Interviewer: The target is ribosomal RNA large subunit methyltransferase H from Deferribacterales, possibly one domain of it: MLLKIIMASRLKEAEIKNLADRYVKMSSGFMPVEIVEDTGRKRKDLGKGLLVGMDPKGKKFSSEEFAEWLRKRVETYGDITFYIGEAEGLPEDVRSGASEFISLSDMTLAHRISLIVLAEQIYRALTIINGHPYHK

The starting binder is a nanobody: QVQLVETGGGLVQPGGSLKLSCAASGSISSSYVVGWYRQAPGKQRELVATMFTNGLILSEDSVKGRFTISRDNAKNTVYLQMNSLKPEDTAVYYCNAFDADDPGVQYWGQGTQVTVSS

A model of the two together, with the target as the first chain:
Amino acid sequence: MLLKIIMASRLKEAEIKNLADRYVKMSSGFMPVEIVEDTGRKRKDLGKGLLVGMDPKGKKFSSEEFAEWLRKRVETYGDITFYIGEAEGLPEDVRSGASEFISLSDMTLAHRISLIVLAEQIYRALTIINGHPYHK
Amino acid sequence: QVQLVETGGGLVQPGGSLKLSCAASGSISSSYVVGWYRQAPGKQRELVATMFTNGLILSEDSVKGRFTISRDNAKNTVYLQMNSLKPEDTAVYYCNAFDADDPGVQYWGQGTQVTVSS
């Protein structure tokens, strides 16, 4: 069982990477979570379970809906890969291979901000699944 | 502060059963998420099963129906019942726990060896 986030580009900003990694660490007690950078090499390893494209036209969720979606998909597939594309959108091999598409916002988000949002929403979803939603 | 100690590992034939125990030296409250991980030689550590504070269980597909995680809060102990054991279940098994209210801190046991072989 693994939740993987693939970024289509290298994360240059240490602050962005550190914040995303903090949410990944907090999530990892519930189940394994990792971030992988796709720096323009082949995308051979898109994972073996469910492939999800992050796309502005994808399905939108409340936090509770995303938590229930995540719980069901983890139970069904075991492994889930979320792919965050570049400004031009998802690569064609990702788009054709993805079974589902998710939108984080109706507003346009920079892909590095989308990483932080997705990492935080995964952590939040795991806390909702746990029955004690994170409120600080 | 919590220390975790696994016991119950050993050598078993294919199709056999083992029950692993994880004793906590500090109090693990109902706010703790508990789990079992395993690491085979040359492989990354992988999740076997996790039990959320509300009793929801996530299990690796390869162990569903064969392995059961449970906990006894009065004894401060976590269990893994392993049935229908296969050679591919051979690994060091680690107990894991963390307080969902302090998610940056996880506790790990030292591990117990499980070997499934004729």

Where does it sit?

Designer: Over a largely helical patch around target Phe30, which binder Val33, Phe52 and Phe98 surround. CDR2 also reaches target Ile129 and Asn130, while the framework meets target Met1 and Pro32. Numbering is sequential along each chain, not an antibody scheme. Every structure and binding verdict here is computed, not measured.

Interviewer: The first mutant combines F52W and D101N. Binder Phe52 rests against target Phe30, Ile129 and Asn130, while Asp101 grazes target His132. What happens?

Designer: Predicted affinity rises, and this becomes the parent for further substitutions. The pose shifts. Trp52 keeps the old contacts, adds target Met31 and Leu126, and hydrogen-bonds to the Phe30 backbone, which a phenyl ring cannot do. Asn101 stays peripheral, so the indole is the likelier cause, though neither substitution is isolated.

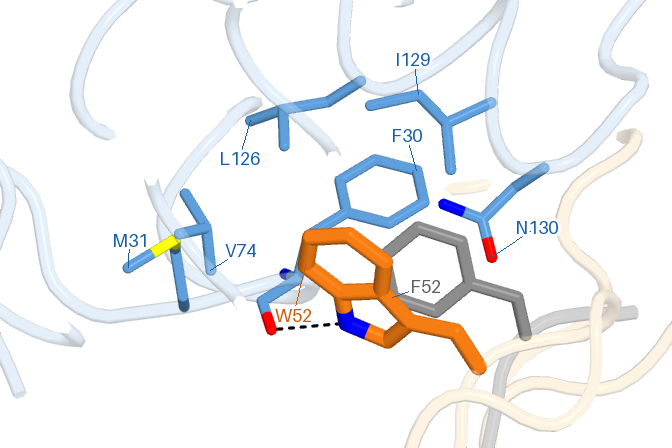
F52W, with the old side chain gray, the new one orange, and target residues including Phe30, Met31 and Leu126 blue. Only one of the repeated predictions is pictured each time, with dashes for its possible hydrogen bonds; only those that persist from model to model count as bonds in the text.

Interviewer: What about F98S, in CDR3, where the ring lies against target Gly29 and Phe30?

Designer: The modelled interface improves, and Ser98 is kept. It touches only Gly29, but framework Tyr37 now meets target Pro32, and binder Glu60 replaces Asp61 in a salt bridge to target Lys48. Removing bulk may let the nanobody settle more comfortably.

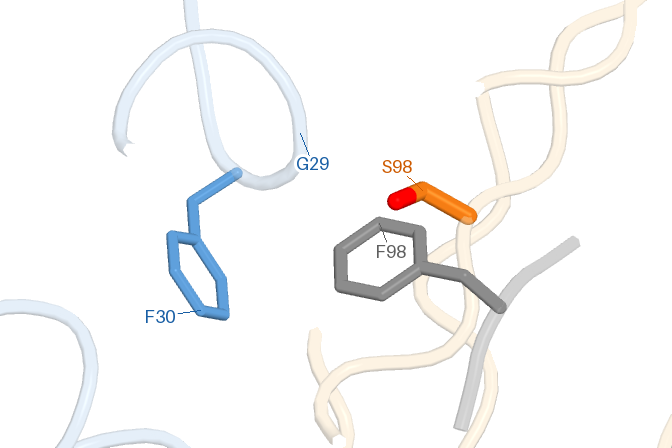
F98S beside target Gly29 and Phe30.

Interviewer: L56S replaces a CDR2 leucine that leans on target Glu75. How does it fare?

Designer: Predicted binding is weaker, so Leu56 stays. Serine hydrogen-bonds to Glu75, but a bond that competes with water probably cannot repay the lost packing.

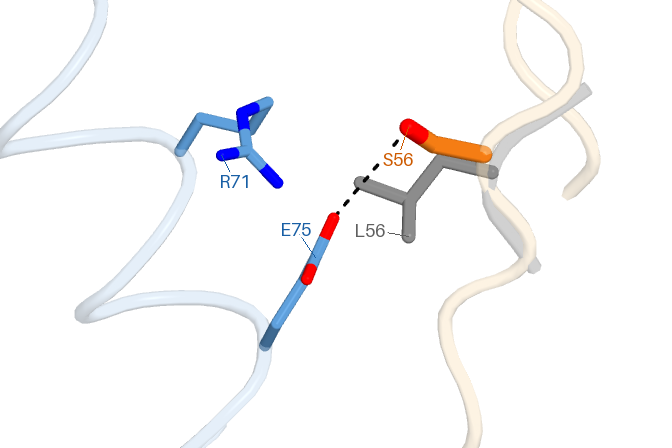
L56S near target Arg71 and Glu75.

Interviewer: And S59A, at a CDR2 serine that just brushes target Met1?

Designer: Predicted affinity is about the same, and the parent stands. Alanine makes the same glancing contact, suggesting that the hydroxyl contributes little.

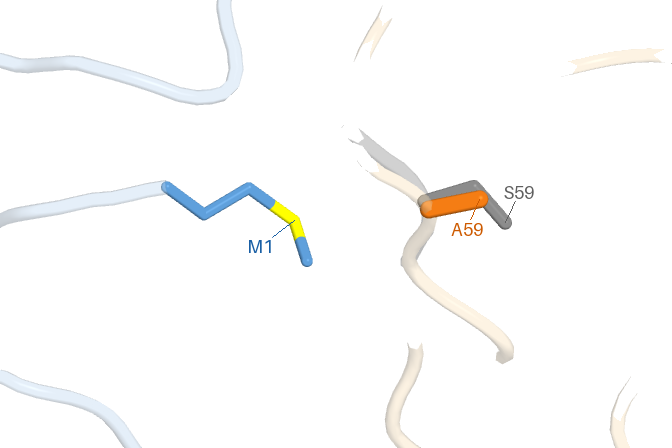
S59A next to target Met1.

Interviewer: In the parent, CDR3 Asn101 hydrogen-bonds through its backbone to target His132. What does N101Q do?

Designer: The modelled interface holds steady, so Asn101 remains. Glutamine keeps that bond and adds one to the backbone of target Gly131. Ordering a longer side chain may cancel the benefit.

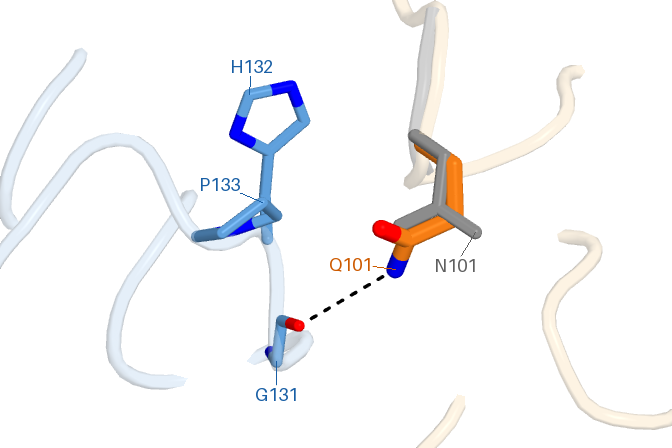
N101Q with target Gly131, His132 and Pro133.

Interviewer: Next door, Ala100 touches target Phe30 and makes a backbone hydrogen bond to His132. What comes of A100I?

Designer: Predicted binding is stronger, making this the new parent. Isoleucine retains both contacts and also packs against target Asn130 and His132. The branched hydrocarbon seems to fill space that alanine leaves empty, outweighing the loss of binder Asn101's backbone bond and Pro103's contact with target Phe30.

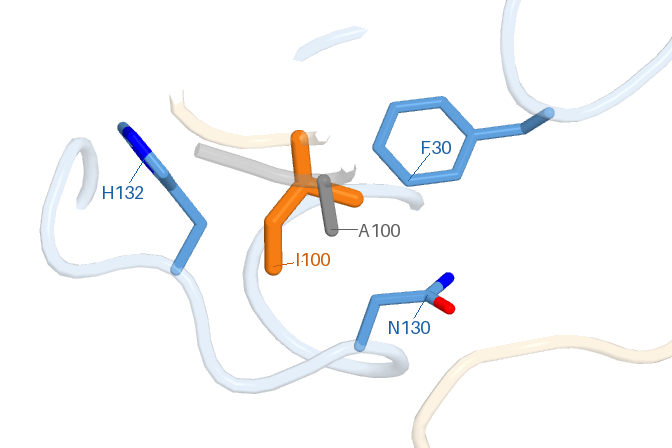
A100I among target Phe30, Asn130 and His132.

Interviewer: L56H and L58F come together in CDR2. Both leucines touch target Glu75, and Leu58 also meets target Met1 and Val74. What follows?

Designer: Predicted affinity falls sharply, and both leucines stay. His56 moves to target Arg71, while Phe58 keeps the same partners. The pose shifts, and binder Glu60 loses its hydrogen bond to target Met1 and its salt bridge to Lys48. The rigid rings may displace the framework, but their effects cannot be separated.

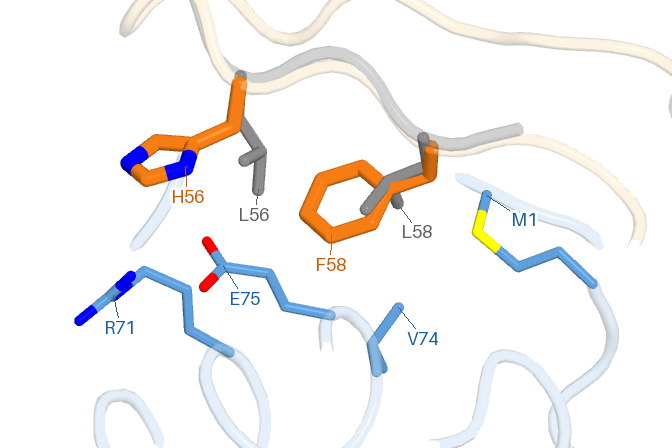
L56H and L58F facing target Met1, Arg71, Val74 and Glu75.

Interviewer: Thr50, in CDR2, hardly reaches target Phe30. What about T50D?

Designer: That mutant is far less likely to bind, by the model, and is dropped. No reliable pose emerges, so there are no contacts to interpret. A plausible cost is stripping water from a carboxylate beside a hydrophobic patch.

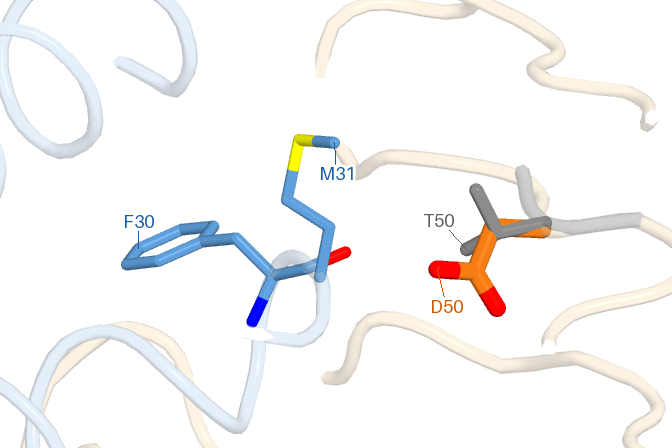
T50D laid onto the parent's pose, near target Phe30 and Met31.

Interviewer: How about S59N with I100V? Ser59 skims target Met1, and Ile100 lies against target Phe30, Asn130 and His132.

Designer: Predicted binding is essentially unchanged, as is the parent. Asn59 remains marginal. Val100 loses Asn130 but keeps the other contacts, so a smaller branched side chain appears adequate.

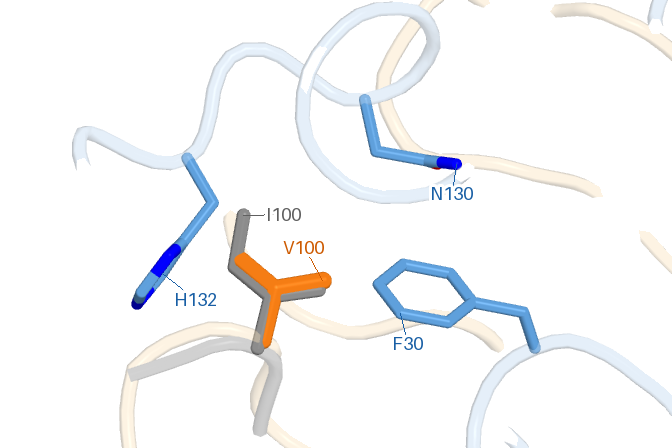
I100V beside target Phe30, Asn130 and His132.

Interviewer: S59D puts a charge at that light contact with target Met1. Does it matter?

Designer: Predicted affinity stays level, and Ser59 is retained. Aspartate also scarcely touches Met1, and presumably remains hydrated.

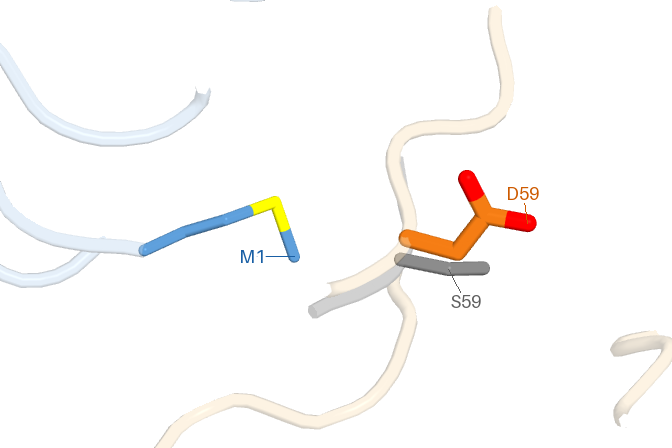
S59D alongside target Met1.

Interviewer: Take T50S with P103A. Thr50 grazes target Phe30, while CDR3 Pro103 sits against target Met26 and Tyr123.

Designer: The modelled interface is no better or worse, so neither is adopted. Both replacements preserve those contacts. Binder Leu47 and Gly104 gain backbone hydrogen bonds to target Met1 and Lys25 respectively, while Leu58 leaves target Glu75. Small, uncharged residues seem tolerated at both positions.

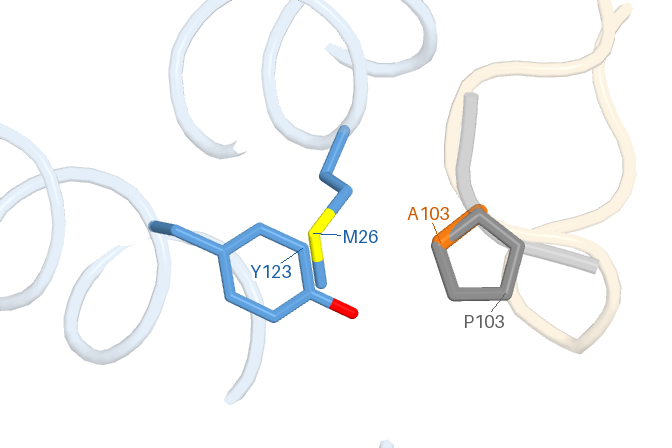
P103A against target Met26 and Tyr123.

Interviewer: What does S98K do to the serine resting on target Gly29?

Designer: Predicted affinity is much lower, with no dependable pose, and Ser98 stays. Lysine is long and charged. Since serine also outperforms phenylalanine, limited room is a reasonable inference.

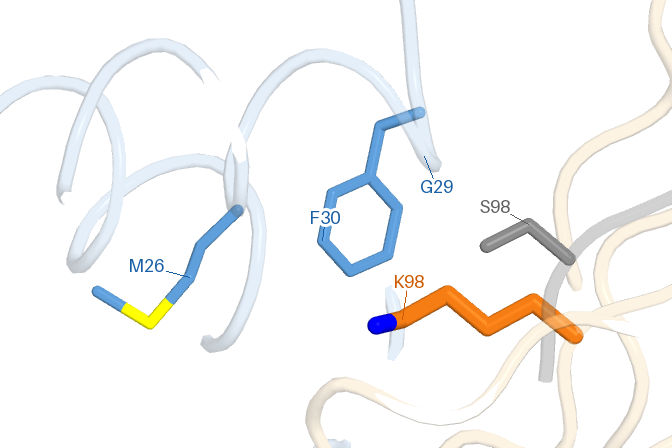
S98K laid onto the parent's pose, by target Met26, Gly29 and Phe30.

Interviewer: And T53G with S98F? CDR2 Thr53 hydrogen-bonds to target Asn130 through backbone and side chain, and Ser98 touches target Gly29.

Designer: The modelled interface deteriorates severely, leaving the parent in place. Again there is no trustworthy pose. Glycine removes the hydroxyl and may loosen the loop, while phenylalanine restores bulk already disfavored. Earlier designs dock with Phe98, which casts suspicion on T53G, but either or both could be responsible.

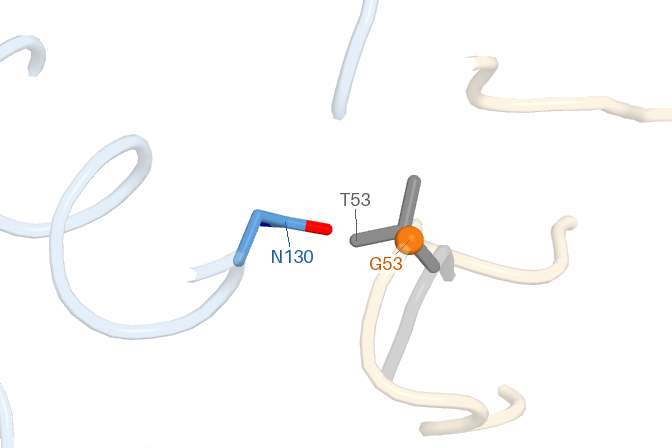
T53G at target Asn130.

Interviewer: Consider L58M with P103L. Leu58 contacts target Met1, Val74 and Glu75, and Pro103 contacts target Met26 and Tyr123.

Designer: Predicted affinity falls, so neither carries forward. Met58 adds target Arg71, binder Leu56 switches from Glu75 to Arg71, and Leu103 trades target Met26 for Phe30. These contacts don't clearly explain the decline. Greater flexibility at either position could contribute.

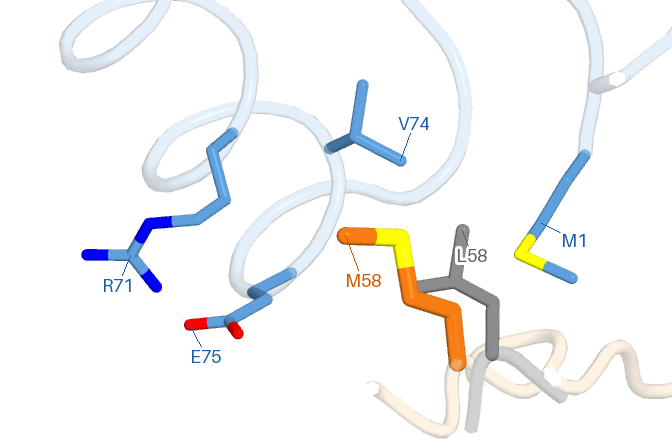
L58M amid target Met1, Arg71, Val74 and Glu75.

Interviewer: Gly104, in CDR3, lightly touches target Lys25 and Met26. What happens with G104E?

Designer: The mutant is less likely to bind, by the model, and glycine stays. Glu104 forms a salt bridge with target Arg22 and packs against Met26, but binder Gln106 loses its hydrogen bond to target Ser28. The loop may depend on glycine's small size or backbone freedom.

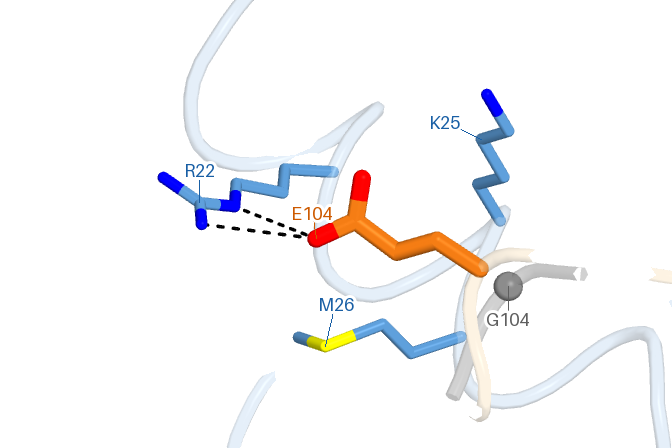
G104E near target Arg22, Lys25 and Met26.

Interviewer: Which design comes out best overall?

Designer: The one carrying F52W, F98S, A100I and D101N. Its predicted binding is far stronger than the starting nanobody's, and its interface is modelled with confidence.

Its sequence is: QVQLVETGGGLVQPGGSLKLSCAASGSISSSYVVGWYRQAPGKQRELVATMWTNGLILSEDSVKGRFTISRDNAKNTVYLQMNSLKPEDTAVYYCNASDINDPGVQYWGQGTQVTVSS

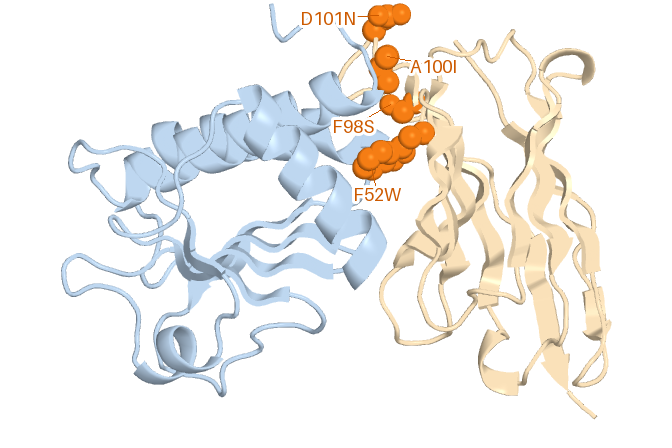
The final complex, with the target pale blue, the binder pale orange, and side chains that differ from the start as orange spheres.

Interviewer: So what does this target want from a binder?

Designer: The predictions favor hydrophobic cover around target Phe30, with hydrogen bonds alongside. On the binder, that means tryptophan at 52, isoleucine or probably valine at 100, and Thr53 kept against target Asn130. They favor leucines at 56 and 58, in a pose that lets framework Glu60 reach target Met1 and Lys48. Compact residues suit other CDR3 contacts: serine at 98, proline or alanine at 103, and glycine at 104. Positions 59 and 101 tolerate the alternatives tried.

They disfavor aspartate at 50, bulk at 98, serine at 56, paired rings at 56 and 58, and glutamate at 104. An extra hydrogen bond or salt bridge at the edge does not by itself raise predicted affinity, especially when it costs an existing contact.